Engineer: A phenylalanine on a loop marks this site on a bacterial MmcQ/YjbR family protein. The binder is an antibody Fv, numbered sequentially along each chain.

Target: MDYKALEGLLLGKKGAVLEYPFGPDAAVFKVAGKMFALVAWQEEPLRITLKSDPGEADELRRIFSAIQPGYYMNKNHWNTVTLDGSVPQELLLTMIEASYRLVVKGLRKAEREALG

Starting design: VH: EVQLLESGGGLVQPGGSLRLSCAASGFTVRSAEMSWVRQAPGKGLEWVSSISESRTYAYYADSVKGRFTISRDNSKNTLYLQMNSLRAEDTAVYYCAREGDLKYNNEEDGDVWGQGTTVTVSS VL: QAVLTQPASLSASPGASASLTCTLRSGINVDDFNIYWYQQKPGSPPQYLLRYDTDSDKQQGSGVPSRFSGSKDASANAGILLISGLQSEDEADYYCMIMTIPRRVFGGGTKLTVL

A model of the two together, with the target as the first chain:
Amino acid sequence: MDYKALEGLLLGKKGAVLEYPFGPDAAVFKVAGKMFALVAWQEEPLRITLKSDPGEADELRRIFSAIQPGYYMNKNHWNTVTLDGSVPQELLLTMIEASYRLVVKGLRKAEREALG
Amino acid sequence: EVQLLESGGGLVQPGGSLRLSCAASGFTVRSAEMSWVRQAPGKGLEWVSSISESRTYAYYADSVKGRFTISRDNSKNTLYLQMNSLRAEDTAVYYCAREGDLKYNNEEDGDVWGQGTTVTVSS
Amino acid sequence: QAVLTQPASLSASPGASASLTCTLRSGINVDDFNIYWYQQKPGSPPQYLLRYDTDSDKQQGSGVPSRFSGSKDASANAGILLISGLQSEDEADYYCMIMTIPRRVFGGGTKLTVL
């Protein structure tokens, strides 16, 4: 999957916006001002950092060598996935949706309702 | 024990070039996230450049992009910074750093910095 | 708008404690990041002190006394460096840092004076 396709999937989430709070090299995808994905968009293979439940984060890392702790992030809630083909696309899509929903679940009620 | 030793600093005229070296021991440069950080006299710390574990892409601060090139030689276990078209504002102490606490090698080492090498760009 | 904000200076008495703050910009949550701390004395290179993510995921730098500790204040969106039992040798500049892919992002530093 190339970056354009990945960008489209991430921006397809309701209320998703793309920002660069750390400079141009890391694409940060937010919903209601909260990060749900970070992409090293210039790398090959691409790397994406996603939020997950701590138990799921540990289990995914045990199964897939391409899934590692979010180096720079809270390791209990963030995984970095190397998109080298070893992680099935259906799983990647599930992880993106799970990250988005975890962030939305943590929003204040008014913020959540504004998304619709 | 993990150590980093920078060298290659010196006095250079504007428009000149220098190559900085960072010799590493106690770990393999190939498997680490490596960075250059600089500090101008009387100023704070400024990130300059990083190279990823995969070596597929190198990253640069906007202020040095197009002029500086980070590289590594795994056979010599050494990180380099090639600095071209130097400007007075590049005057600084340059530090080499290795991120610790990576998923592959995160034991007792932590974040490791060298002692720095001084670059002075003056006419 | 700075990603990390540190007060320019802080003073504290010998034997007391100092609490140095590193506040993340709105929209960047301190709970999501490892916070790194460095000490720098005049004329010397920065020295890595510690990294803090959670109480169960933190790392003390080699030879760094246990009176240096890290924490986070989620309500202030800040990383905290606590120095207890202050000694005159603790007078230094202190920098916080977070890493993102691919860069190190530094705070502006706090000059700690021990009076």

Analyst: That is target F22, which the light chain approaches along with target loop Y71 to N74. The heavy chain reaches target Q42 to E44. Every structure and outcome here is computed, and none is measured.

Engineer: Take heavy-chain Y59R with light-chain N34M. The tyrosine touches target D25 and hydrogen-bonds to E43, while the asparagine bonds to the target backbone from Y71 to M73. Is this a stronger or weaker candidate?

Analyst: Weaker, by prediction. Arginine makes a salt bridge with target E43, but methionine keeps only the backbone bond to Y72. The charge pair may not repay the lost packing and hydrogen bonds.

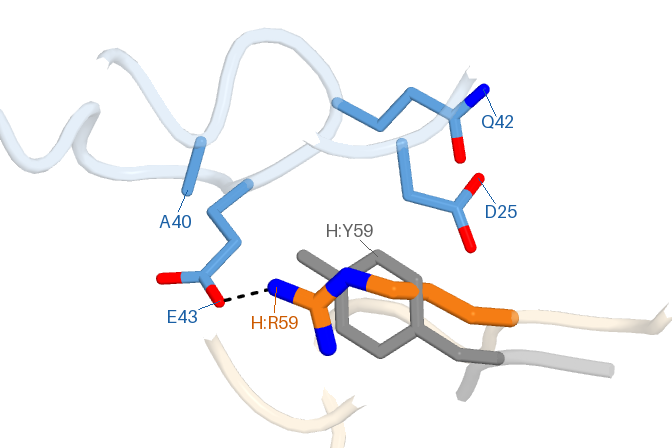
Heavy-chain Y59R is shown with the old side chain gray, the new one orange, and target D25 and E43 blue. Each close-up shows one of several predicted models, with close polar atoms joined by dashes; the description keeps to bonds found in a majority of the models.

Engineer: Would heavy-chain Y59Q and E99R be expected to raise or lower binding? The same tyrosine goes, along with a glutamate that grazes target Y71.

Analyst: Lower it sharply, most likely. Arginine lies against target Y71 and Y72, but glutamine loses E43. The missing ring may contribute, as may the charge reversal.

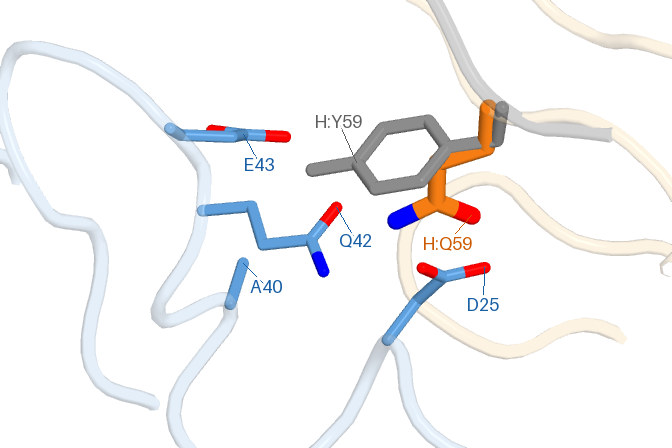
Heavy-chain Y59Q appears beside target D25 and E43.

Engineer: Light-chain D53I and T100V replace residues touching target N74 and F22, respectively. Is binding lost or gained?

Analyst: Predicted binding is gained, so this becomes the working design. Isoleucine reaches target M73 as well as N74, and valine stays against F22. Nonpolar side chains probably suit methionine and phenylalanine better, though neither mutation is isolated.

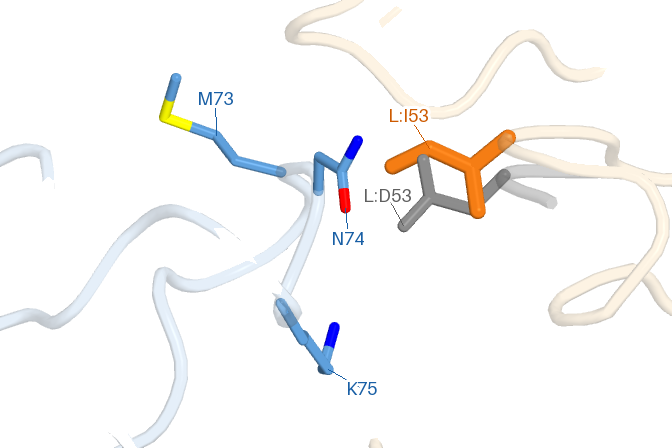
Light-chain D53I sits near target M73, N74 and K75.

Engineer: In that design, light-chain I28 touches target F22, and light-chain R103 bonds to F22's backbone and pairs with target D25. Do I28F and R103A leave less affinity or more?

Analyst: Less, as modelled. Phenylalanine spreads across target P21, F22, K30 and M35, while alanine just rests against F22. Losing arginine's polar contacts may outweigh the added packing.

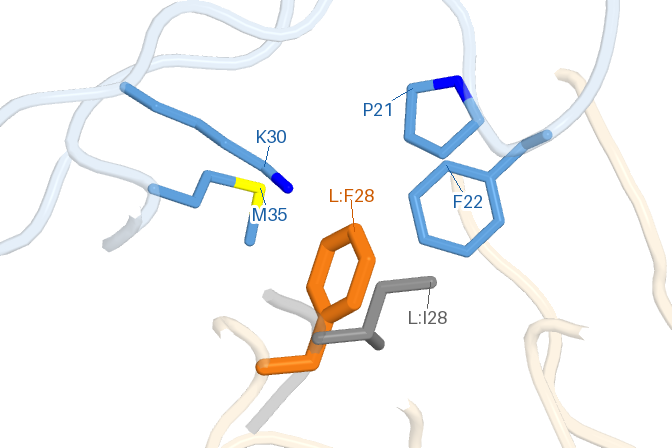
Light-chain I28F faces target P21, F22, K30 and M35.

Engineer: Summarise the consequence of heavy-chain E33T with light-chain N34P. Both original residues hydrogen-bond to target Y72, the asparagine through its backbone.

Analyst: Reduced predicted binding. Both bonds disappear, although proline touches target Y72 and M73. Threonine may be too short, or rigid proline may distort its loop.

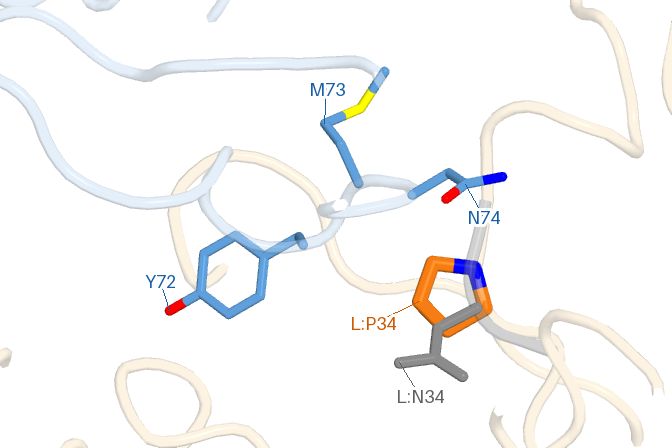
Light-chain N34P lies alongside target Y72, M73 and N74.

Engineer: Pair light-chain I28F with light-chain P102A. The isoleucine touches target F22, and the proline now has no consistent partner. Stronger or weaker?

Analyst: Stronger, the prediction suggests, and both mutations join the working design. Phenylalanine contacts target P21, F22, V28, K30 and M35, while light-chain V100 and I101 gain target L38. The ring plausibly fills a largely nonpolar patch, and removing proline may let its neighbours settle.

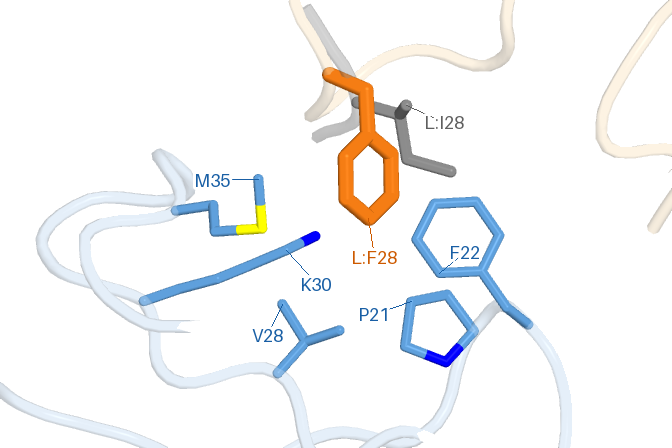
Light-chain I28F appears with target P21, F22, V28, K30 and M35.

Engineer: Would light-chain M99A and R103A raise or lower binding? The methionine touches target Y72, and the arginine lies against F22 and bonds to its backbone.

Analyst: Neither; predicted binding is about the same, so the working design stays. The alanines still touch those residues. New heavy-chain contacts with target P24 and D25 may offset the lost bond.

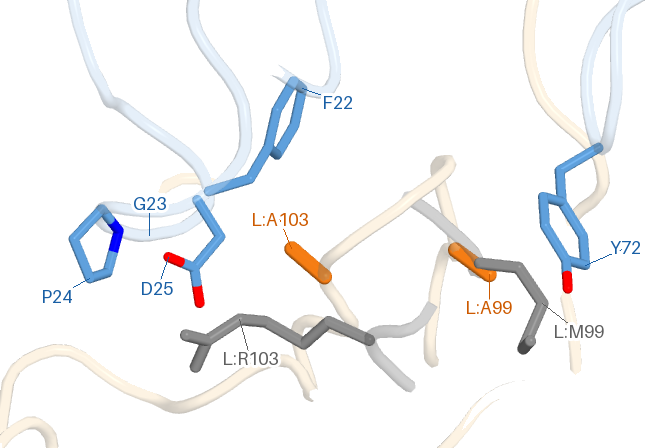
Light-chain R103A and M99A appear with target F22, D25 and Y72.

Engineer: Heavy-chain Y104S and light-chain M99A shorten residues touching target Q68 and Y72, respectively. Is binding lost or gained?

Analyst: Predicted binding declines steeply. Serine leaves target Q68, and although alanine still touches Y72, light-chain N34 loses its backbone bond there. Two smaller side chains may leave this region poorly supported.

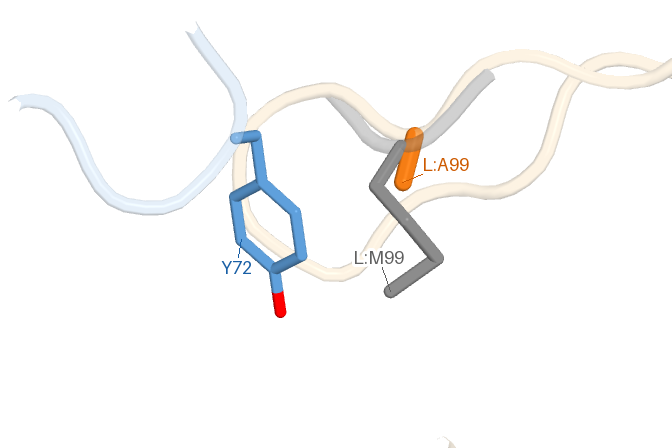
Light-chain M99A sits beside target Y72.

Engineer: Combine heavy-chain Y104S, at that target Q68 contact, with light-chain I53M, where isoleucine touches target N74. Less affinity or more?

Analyst: It is expected to retain less. Methionine adds target M73, but the Q68 contact and the backbone bond to Y72 vanish again, perhaps costing more than it adds.

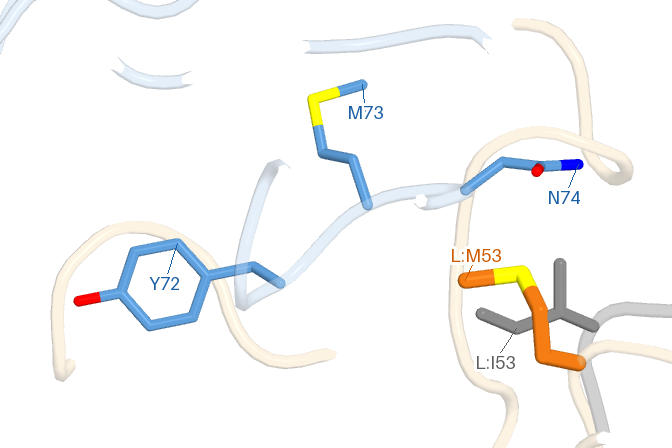
Light-chain I53M lies near target Y72, M73 and N74.

Engineer: Summarise heavy-chain Y104S with light-chain N34H, replacing the tyrosine against target Q68 and the asparagine bonded to target Y72.

Analyst: Essentially unaltered binding in the prediction, and neither mutation is kept. Serine again loses its contact, while histidine rests against target Y72 in place of the backbone bond. That packing may compensate.

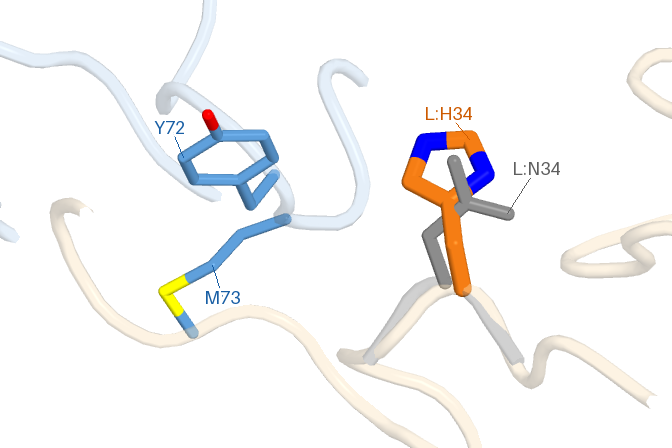
Light-chain N34H faces target Y72 and M73.

Engineer: Heavy-chain D111A changes a residue with no regular target contact, and light-chain I53M changes the one against target N74. Stronger or weaker together?

Analyst: Far weaker, by prediction. Alanine also has no partner, and methionine touches target M73 and N74. Elsewhere, heavy-chain E99 loses target Y72 and light-chain V100 loses target L38. The contacts hardly explain so large a drop; the aspartate might help shape its own loop.

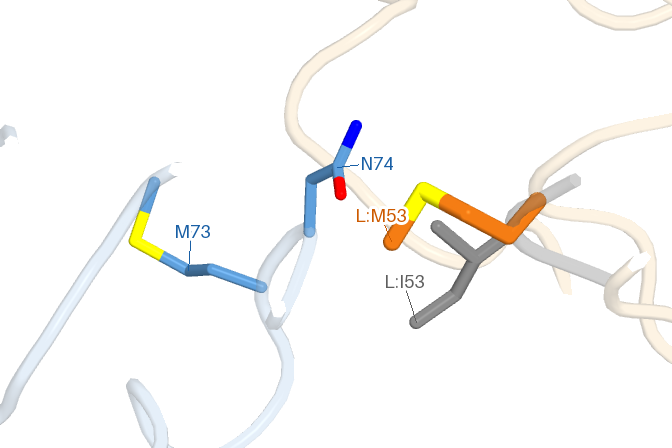
Light-chain I53M appears beside target M73 and N74.

Engineer: Would heavy-chain T56G with light-chain N34L raise or lower binding? The original residues bond to the target backbone at E44 and Y72, respectively.

Analyst: Neither; it is expected to stay about level, and the working design stands. Glycine gives up target E44, while leucine keeps the backbone bond to Y72 and adds packing there, possibly an even trade.

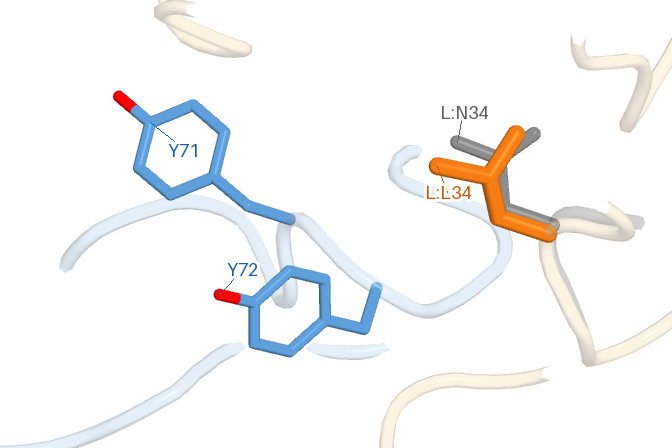
Light-chain N34L sits near target Y71 and Y72.

Engineer: Is binding lost or gained with heavy-chain S52R and T56S? The original serine has no lasting target contact, and the threonine bonds to target E44.

Analyst: Modelled binding declines. Arginine pairs with target E43 and touches Y71, but also approaches positively charged R47, and the new serine loses E44. Repulsion may cancel the benefit of the salt bridge.

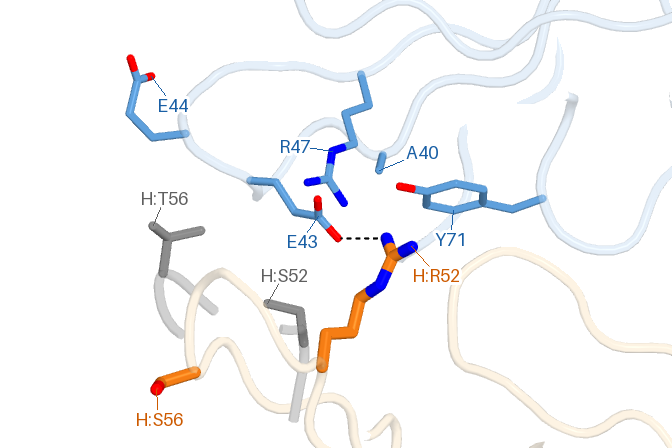
Heavy-chain S52R and T56S appear with target E43, E44, R47 and Y71.

Engineer: Heavy-chain K103 touches target Y71 near R47, and light-chain G27 skims target K30 and G33 to M35. Do K103R and G27I leave less affinity or more?

Analyst: Less, as computed. Arginine touches target P69 and Y71, while isoleucine meets K30 and makes a backbone bond to M35. Light-chain F28 loses target V28 and K30, so its bulkier neighbour may be displacing it.

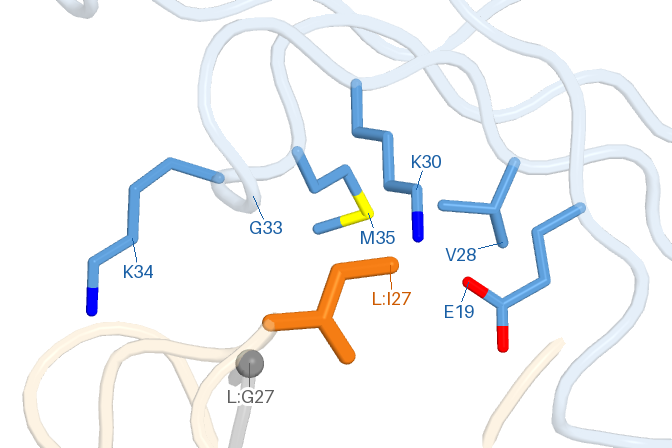
Light-chain G27I faces target V28, K30, K34 and M35.

Engineer: Summarise heavy-chain T56G with light-chain M99A, replacing the threonine bonded to target E44 and the methionine against target Y72.

Analyst: Greatly reduced predicted binding. Glycine loses its contact, alanine keeps its own, and heavy-chain Y57 shifts from target Q42 to E44. Each mutation is tolerated in another pairing, so the cost seems to depend on context.

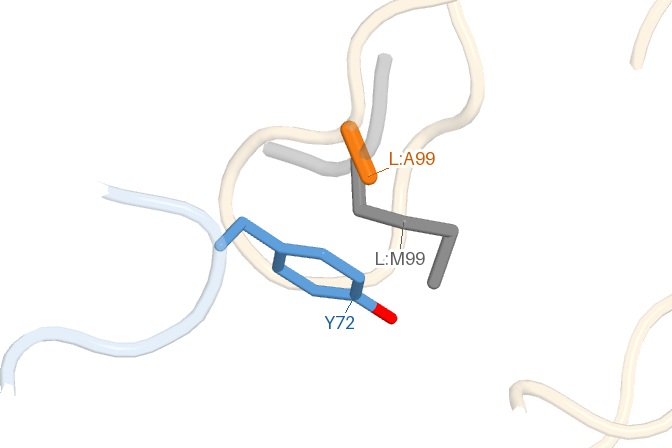
Light-chain M99A is shown next to target Y72.

Engineer: Which design is best overall?

Analyst: The one carrying light-chain I28F, D53I, T100V and P102A. It is predicted to bind far better than the start, with a confidently modelled interface.

Its sequence: VH: EVQLLESGGGLVQPGGSLRLSCAASGFTVRSAEMSWVRQAPGKGLEWVSSISESRTYAYYADSVKGRFTISRDNSKNTLYLQMNSLRAEDTAVYYCAREGDLKYNNEEDGDVWGQGTTVTVSS VL: QAVLTQPASLSASPGASASLTCTLRSGFNVDDFNIYWYQQKPGSPPQYLLRYITDSDKQQGSGVPSRFSGSKDASANAGILLISGLQSEDEADYYCMIMVIARRVFGGGTKLTVL

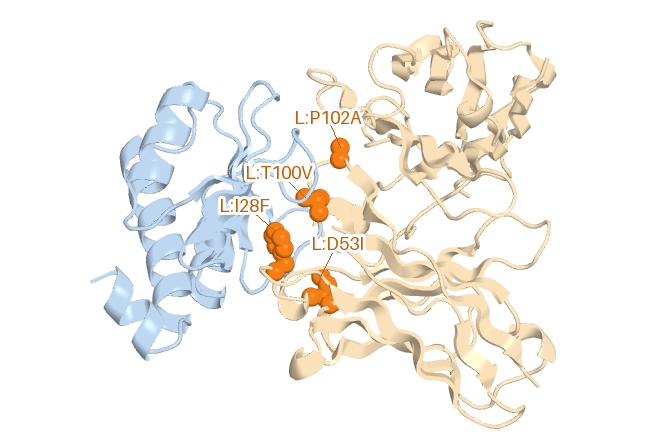
The whole complex shows the target pale blue, the binder pale orange, and side chains changed from the start as orange spheres.

Engineer: What does this target want from a binder?

Analyst: The predictions favor nonpolar light-chain contacts: phenylalanine at 28 against target F22, V28 and M35, valine at 100 against target F22 and L38, and isoleucine at 53 beside target N74, with alanine at 102. These arrive in pairs, so individual credit is uncertain.

Around target Y72, they favor keeping heavy-chain E33 and E99 and light-chain M99. Light-chain position 34 accepts asparagine, histidine or leucine in the pairings seen, whereas designs with methionine or proline fare worse. Heavy-chain Y57 and Y59 supply both rings and hydrogen bonds at target Q42 and E43.

They argue against arginine at heavy-chain 52 near target R47, bulk at light-chain 27, methionine at light-chain 53, and shrinking light-chain M99 together with heavy-chain T56 or Y104. Even heavy-chain D111, with no regular target contact, looks safer left alone.